# Reading the interface between a minibinder and a blue copper protein

The target, a blue (type 1) copper domain-containing protein from Gemmatimonadota: MTMTPRTLALVALLLAACGGAKDAAPAGDAAPAAPTAPAATGKVIEIQMITDGTSNRYEPAEIEAHPGDVLRFTLQVGVHNVHFLADSNPGIPNLPPASDMLQLPGQTVDVIVNFPVGKTIYFQCDPHALLGMVGHVKIES

The starting design, a 90-residue minibinder: QNEENRLLTKEEYREIVRELKKKLREMRKYVKNPKGLSPIELKYAKMDLRDFEKSFEVFKKLFKKGKATRRFFKLILLLYKAFIKNFIDR

The predicted pose of the binder on its target:
């Protein structure tokens, strides 16, 4: 019995298409609004998920963020996900579940920073964590 | 949960190694004679294979240090599942 990828692809397609392509005009510089984080109250922090010939990594892997910021993980190359593993973040509320595995360049996962100030929150790429593809978000006031 | 984070017994380790070796042989065989992959797709398949090999070696080292768990096995399986989905069952 297979979960059909049509359901997941539809959600990903909606996130990629919803609102972003149509919103280019008002910012003066024609940058399209990101389709997955219009409700965020803070800034968007861009994080690339990269494979090159020697490593799998997040860039940046060490992040400072404030409550209300959005962490936007964008797939550049490879097959990656983002997981704020509960066992590595004991007592931290509001951890999102493991994201789906991203496999198409340009796919994104948005995570709203809703974690306690003063904490450092661990995240990893599940298939590449043993190879060191991990990161941290320090929550600043 | 806690069962996934429990240290593997020697018997569990042997079973997992046997399974990982079977998957590795399957991946290597496919990369040697790929069916309809473009050059760039073959490059990505080879990268995933290399990451599987490296992760398997790390897993074996973790067991020798008394640190290998079933969670690590499941993480390695994600590489295999992505390989199958992206290159064989696509």
């Amino acid at each position: 019995m297979t979960m059909t990828p049509r359901t997941l692809a539809l959600v990903a397609l909606l996130l990629a298409a919803c609102g972003g392509a149509k919103d280019a005009a008002p910012a003066g510089d024609a940058a399209p609004a990101a389709p997955t984080a219009p409700a965020a109250t803070g800034k968007v922090i861009e994080i690339q998920m990269i494979t090159d010939g020697t490593s799998n990594r997040y860039e940046p892997a060490e992040i400072e963020a404030h409550p209300g910021d959005v962490l936007r993980f964008t797939l550049q190359v490879g097959v990656h996900n983002v997981h704020f593993l509960a066992d590595s973040n004991p007592g931290i509320p509001n951890l999102p579940p493991a994201s789906d595995m991203l496999q198409l360049p340009g796919q994104t996962v948005d995570v709203i920073v809703n974690f306690p100030v003063g904490k450092t929150i661990y995240f990893q790429c599940d298939p590449h964590a043993l190879l060191g593809m991990v990161g941290h978000v320090k929550i600043e006031s | 949960q806690n069962e996934e984070n429990r240290l593997l017994t020697k018997e569990e380790y042997r079973e997992i190694v046997r399974e990982l070796k079977k998957k590795l042989r399957e991946m290597r065989k496919y990369v040697k004679n790929p069916k309809g992959l473009s050059p760039i797709e073959l490059k990505y398949a080879k990268m995933d294979l290399r990451d599987f090999e490296k992760s398997f070696e790390v897993f074996k080292k973790l067991f020798k240090k008394g640190k290998a768990t079933r969670r690590f096995f499941k993480l390695i399986l994600l590489l295999y599942k992505a390989f199958i989905k992206n290159f064989i069952d696509r």

The site on the target included a stretch running from Asp126 through Pro127 and His128 to the helical Leu130 and Leu131. Other parts of the chain supplied Thr51, Asn56, Val77, Leu85, Asp87, Met101 and Gln103. The binder faced this surface mainly with its second and third helices.

Nothing here was measured: the structures and the outcomes all came from computation. A script chose the changes, and each trial was built on and compared with the incumbent, the best design up to that point.

## Trial 1

The binder received aspartate in place of Ser55 and alanine in place of Leu78. Ser55, on helix 2, had grazed the target's Pro127, Leu130 and Leu131, while Leu78, on helix 3, had packed against its Met101, Asp126 and Pro127.

The variant came out far behind in the prediction, with no reliable docking. A charge beside greasy residues or the loss of leucine's bulk could each have been responsible.

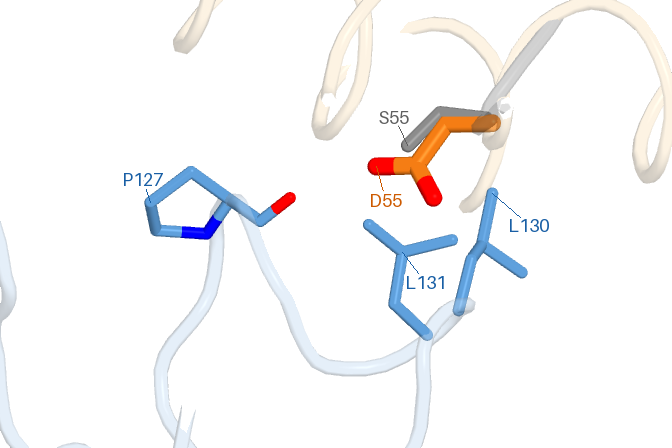
Aspartate in place of Ser55 near target Pro127, Leu130 and Leu131, with the old side chain gray, the new one orange and the target's residues blue. Here and below, any dashes link polar atoms that lie close in one sampled model; only those that persist from model to model count as bonds in the text.

## Trial 2

Threonine went in place of the binder's Ile76, a helix 3 residue resting on the target's Leu130.

This put the design far behind, and the prediction no longer settled on a pose. Threonine is branched like isoleucine but smaller and polar, so it probably made a poor partner for leucine.

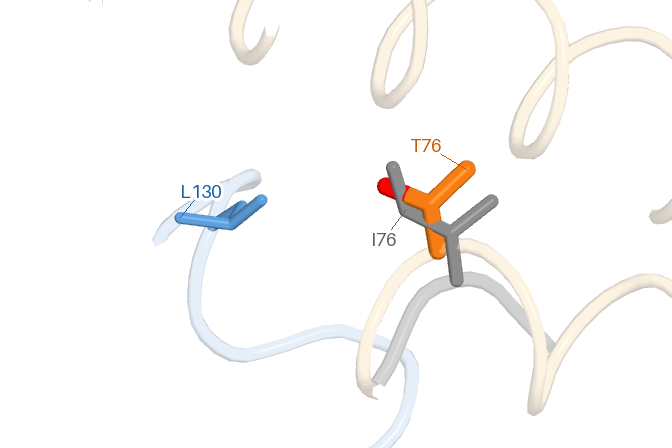
Threonine in place of Ile76, with target Leu130.

## Trial 3

This trial put methionine in place of Glu4 and isoleucine in place of Met47. The binder's Glu4, in a loop, had no lasting contact; Met47, on helix 2, lay against the target's Thr51.

The pair came out ahead and became the incumbent. The pose shifted, but Ile47 still met Thr51 and Met4 stayed free. Those contacts neither explained the gain nor showed which change earned it.

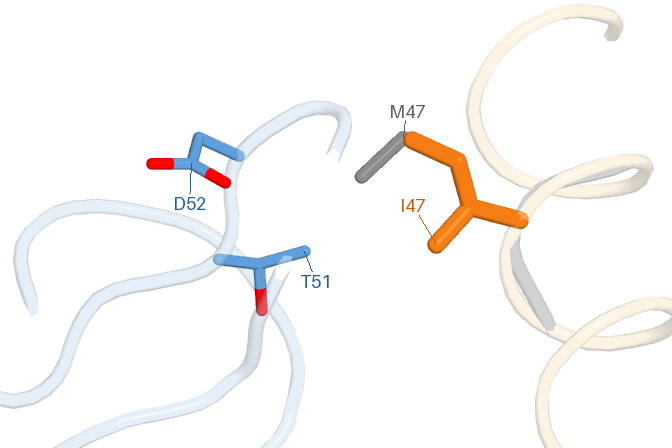
Isoleucine in place of Met47, with target Thr51 and Asp52.

## Trial 4

Lysine was tried in place of the binder's Asp51. From helix 2, the aspartate had hydrogen-bonded to the target's Asn56 and packed against His128 and Leu131.

The variant fell far behind, without a credible pose. A long, positive side chain presumably could not reproduce the short carboxylate's fit and hydrogen bond.

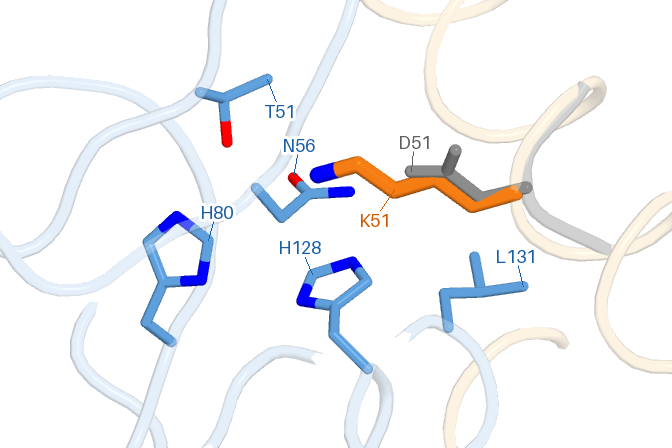
Lysine in place of Asp51, with target Thr51, Asn56, His80, His128 and Leu131.

## Trial 5

The binder took asparagine in place of Thr69, a loop residue with no regular target contact, and valine in place of Ile76, which sat on the target's Leu130.

The prediction placed this design behind. In a shifted pose, Asn69 remained unengaged and Val76 only brushed Leu130. Valine's shorter reach was the likelier cause, though it was not tested alone.

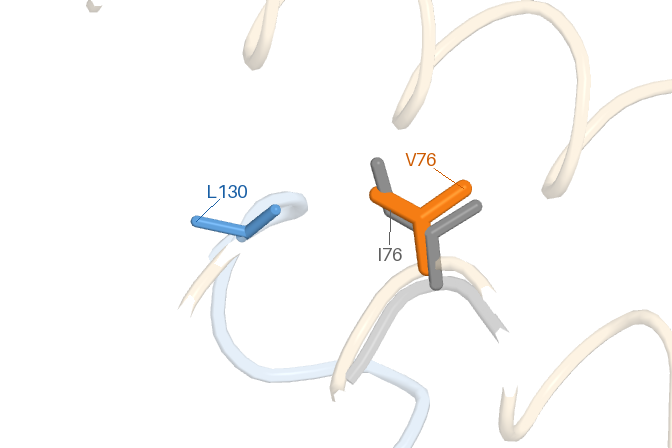
Valine in place of Ile76, with target Leu130.

## Trial 6

Asparagine went in place of the binder's Leu75, on helix 3, which had packed against the target's Leu14 and Asp126.

It came out ahead and took over as incumbent. Asn75 kept Asp126 but not Leu14. As the pose moved, the binder's Asn5 settled against target Asp87 and its Ile47 left target Thr51. A small polar amide may suit the acidic Asp126 better than leucine does.

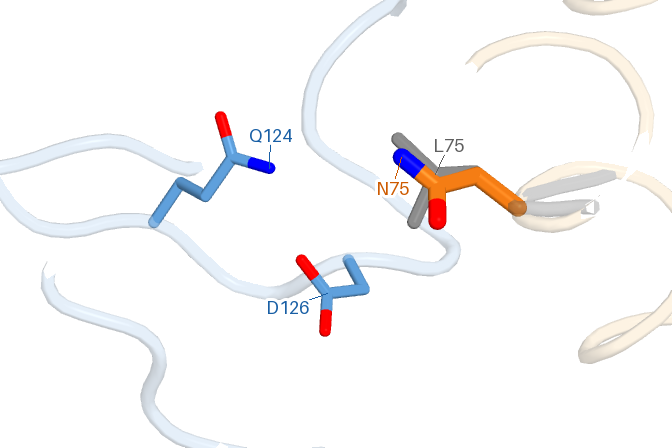
Asparagine in place of Leu75, with target Gln124 and Asp126.

## Trial 7

Helix 3 received alanine in place of Ile76 and isoleucine in place of Leu78. The old residues had rested on the target's Leu130 and Pro127, respectively.

The result was far behind the incumbent. Ala76 lost Leu130, although Ile78 reached Met101 and Asp126 as well as Pro127. Among other rearrangements, the binder's Leu62 met Leu130 and its Leu79 left target His128. Shrinking position 76 again looked costly, but Ile78 may have contributed.

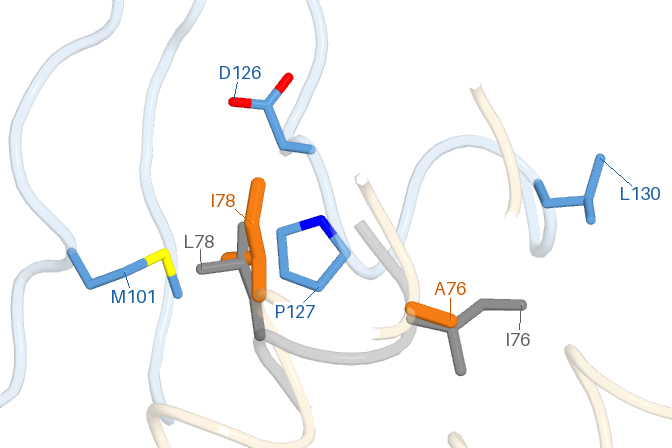
Isoleucine in place of Leu78 and alanine in place of Ile76, with target Met101, Asp126, Pro127 and Leu130.

## Trial 8

Alanine was put in place of the binder's Arg50, a helix 2 residue hydrogen-bonded to the backbone of the target's Gly53.

The two designs came out about level, and the incumbent stayed. Ala50 made no lasting contact, which suggested that the hydrogen bond had been worth little.

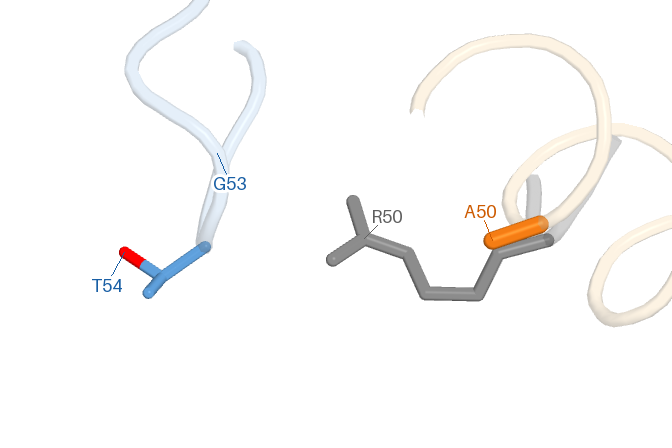
Alanine in place of Arg50, with target Gly53 and Thr54.

## Trial 9

The changes were isoleucine in place of Asp51, histidine in place of Asp89 and proline in place of Arg90. The binder's Asp51 had engaged the target's Asn56 and Leu131, while the two tail residues had no stable contacts.

This design landed far behind and had no dependable pose. Suspicion fell mostly on Ile51, whose side chain cannot hydrogen-bond, though the tail changes were not ruled out.

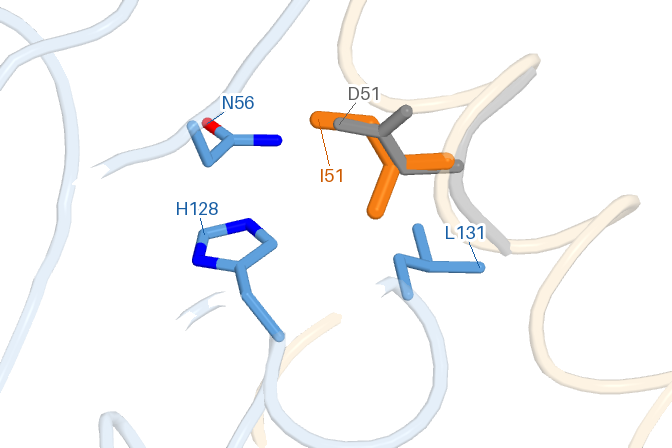
Isoleucine in place of Asp51, with target Asn56, His128 and Leu131.

## Trial 10

The binder received glutamate in place of Tyr44, proline in place of Ile47 and arginine in place of Asn75. On the target, Tyr44 had covered Thr51 and Val77, Ile47 had met Gly53, and Asn75 had touched Asp126.

Together they came out far behind. Glu44 and Pro47 both lost contact, and Arg75 lay against Asp126 without forming a salt bridge. Losing the aromatic ring and putting proline inside helix 2 were both plausible causes.

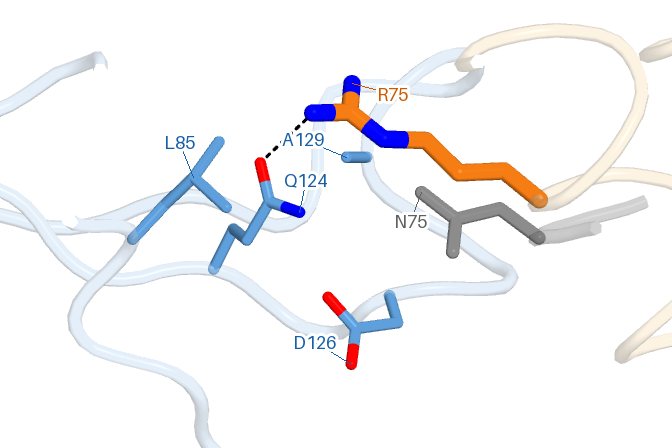
Arginine in place of Asn75, with target Leu85, Gln124, Asp126 and Ala129.

## Trial 11

Serine went in place of Asp51, tyrosine in place of Asn75 and isoleucine in place of Leu78. Asp51 had engaged the target's Asn56 and Leu131, Asn75 its Asp126, and Leu78 its Pro127.

The prediction put the combination far behind. Ser51 merely skimmed Asn56, His128 and Leu131. Tyr75 added a hydrogen bond to target Gln124 and Ile78 reached Met101, but these gains apparently could not offset the losses, which included the bond to Asn56.

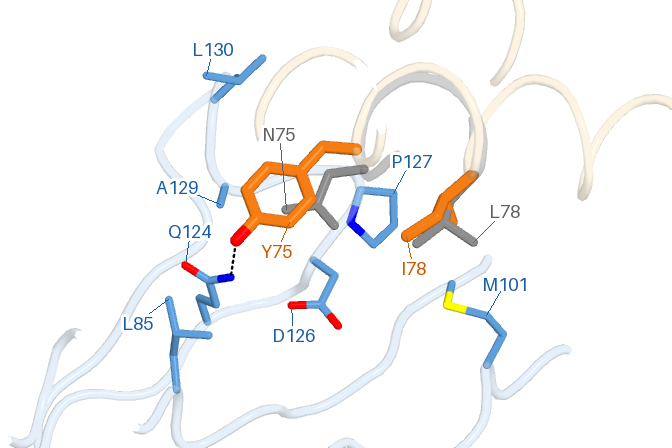
Tyrosine in place of Asn75 and isoleucine in place of Leu78, with target Leu85, Met101, Gln124, Asp126, Pro127, Ala129 and Leu130.

## Trial 12

The binder took glycine in place of Asn5 and tyrosine in place of Arg71. Asn5 had hydrogen-bonded to the target's Asp87, and Arg71, on helix 3, had leaned on its Leu85.

The design finished far behind. Gly5 let go of Asp87, while Tyr71 kept Leu85 and hydrogen-bonded to Gln124. A floppier loop or the loss of positive charge near Asp87 might have been to blame.

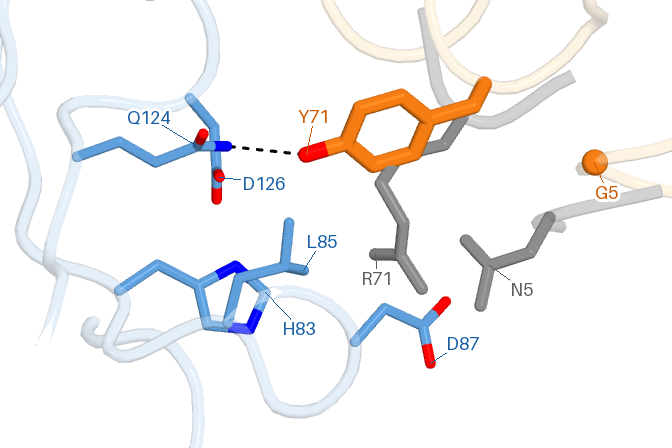
Tyrosine in place of Arg71 and glycine in place of Asn5, with target His83, Leu85, Asp87, Gln124 and Asp126.

## Trial 13

This trial put valine in place of Leu62, isoleucine in place of Arg71 and leucine in place of Arg90. Leu62, on helix 2, had grazed the target's Leu130, Arg71 had rested on its Leu85, and Arg90 had been free.

The variant came out behind. In a shifted pose, neither Val62 nor Ile71 held a contact, and Leu90 just brushed target Pro5. Arginine's reach may have mattered at position 71, although the changes could not be separated.

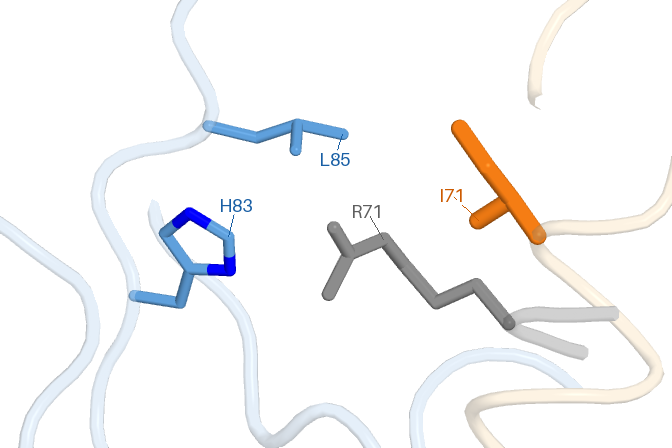
Isoleucine in place of Arg71, with target His83 and Leu85.

## Trial 14

Leucine was tried in place of the binder's Asp51, which hydrogen-bonded to the target's Asn56 and lay against Leu131.

On its own, it left the design far behind, with no trustworthy docking. Leucine resembles aspartate in shape, so the position seemed to need the carboxylate's chemistry as well as its size.

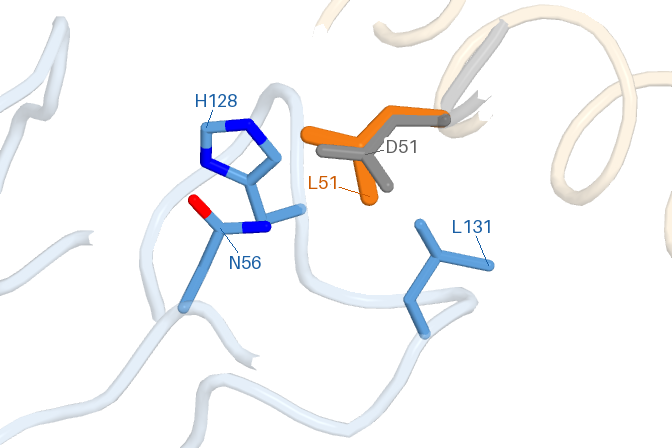
Leucine in place of Asp51, with target Asn56, His128 and Leu131.

## Trial 15

The binder received tyrosine in place of Asn5 and phenylalanine in place of Arg50. The old residues had hydrogen-bonded to the target's Asp87 and Gly53 backbone, respectively.

The prediction had this pair behind. Tyr5 packed on Asp87 and Phe50 on target Thr54, but both hydrogen bonds were gone. Since Arg50's bond had appeared dispensable, the bulky rings may themselves have been a poor match for these polar spots.

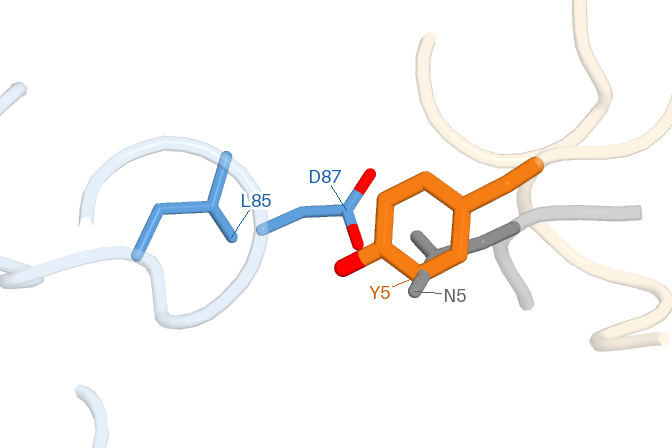
Tyrosine in place of Asn5, with target Leu85 and Asp87.

## Trial 16

Alanine went in place of Asn5, aspartate in place of Phe72 and glutamine in place of Asn86. Asn5 had bonded to the target's Asp87. On helix 3, Phe72 had packed against target Leu130, and Asn86 had skimmed Val79 and Gln103.

This set came out ahead and became the incumbent. Ala5 only grazed Asp87, Asp72 still lay against Leu130, and Gln86 added a faint touch on target Thr7. The contacts offered no clear reason for the gain, but neither Asn5's hydrogen bond nor Phe72's ring appeared essential.

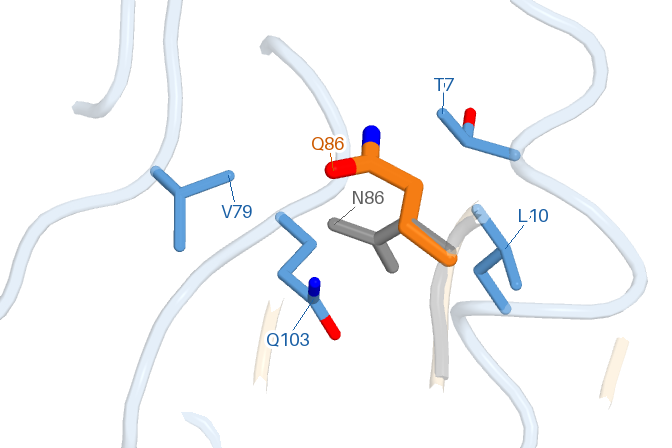
Glutamine in place of Asn86, with target Thr7, Leu10, Val79 and Gln103.

## Trial 17

The changes were threonine in place of Arg50 and isoleucine in place of Gln86. Arg50 had bonded to the backbone of the target's Gly53, and Gln86 had lightly touched its Thr7, Val79 and Gln103.

The variant drew roughly level, so the incumbent remained. The pose shifted, Thr50 lost contact, and Ile86 packed more firmly on Val79 and Gln103. Either both positions were tolerant or the effects cancelled.

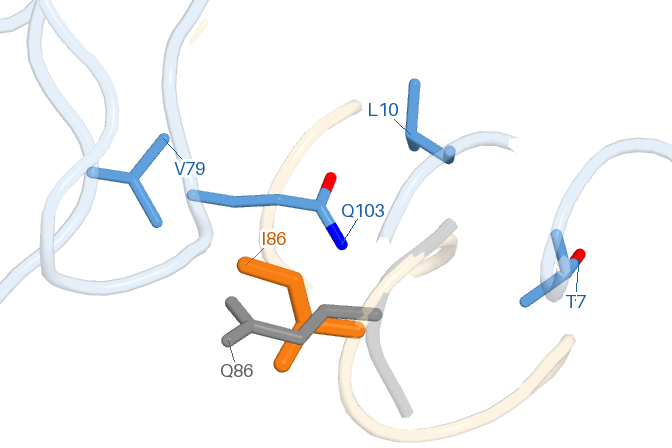
Isoleucine in place of Gln86, with target Thr7, Leu10, Val79 and Gln103.

## Trial 18

The binder took isoleucine in place of Val58, on helix 2, and glutamine in place of Asp72. Both old residues had packed against the target's Leu130.

The design came out neither clearly ahead nor behind, and the incumbent was kept. Both new residues held on to Leu130, suggesting that position 58 had room for another carbon and position 72 did not need a charge.

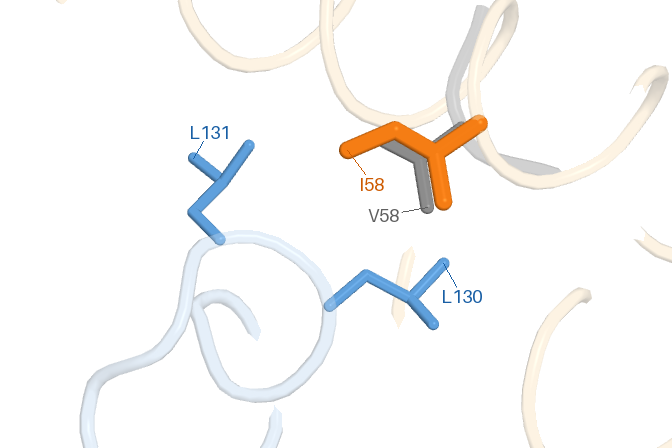
Isoleucine in place of Val58, with target Leu130 and Leu131.

## The resulting design

The best design overall came from trial 16: QNEMARLLTKEEYREIVRELKKKLREMRKYVKNPKGLSPIELKYAKIDLRDFEKSFEVFKKLFKKGKATRRDFKNILLLYKAFIKQFIDR

It carried Met4 and Ile47 from trial 3, Asn75 from trial 6, and Ala5, Asp72 and Gln86 from trial 16. It came out far ahead of the starting design, with a confidently predicted interface.

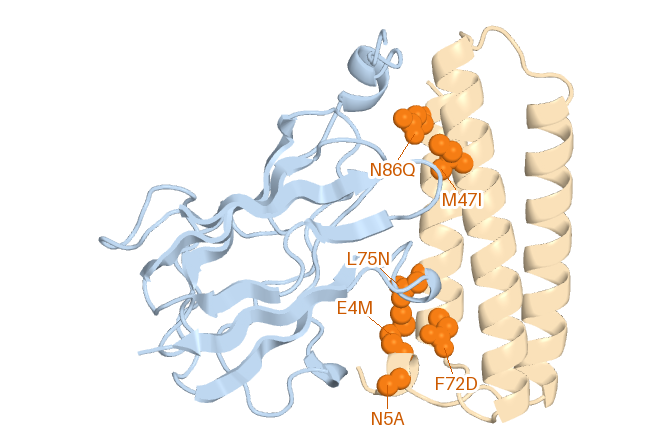
The whole final complex, with the target pale blue, the binder pale orange and the side chains that differ from the start as orange spheres.

## What this target wants from a binder

The predictions favored aspartate at binder position 51, hydrogen-bonded to the target's Asn56 and tucked against His128 and Leu131. They also favored the full nonpolar reach of Ile76 against target Leu130. Every design that replaced either residue fell behind.

Around these, the modelled interface placed the binder's Val58 on target Leu130, and its Leu78 and Leu79 over the surface formed by Met101, Asp126, Pro127 and His128. The binder's Tyr44 met target Val77, Ile47 met Thr51, and Arg71 lay on Leu85 with a salt bridge to Asp87. These residues look worth keeping, though none was changed alone.

Beside target Asp126, the predictions preferred the small, polar Asn75 to leucine. Binder positions 50, 72 and 86 appeared more forgiving, and position 5 accepted alanine.

The predictions argued against lysine or hydrophobic residues at position 51 and smaller side chains at 76. Less directly, they discouraged proline in helix 2 and a charge at position 55. Added contacts were no guarantee of progress, as several designs gained a hydrogen bond and still came out behind.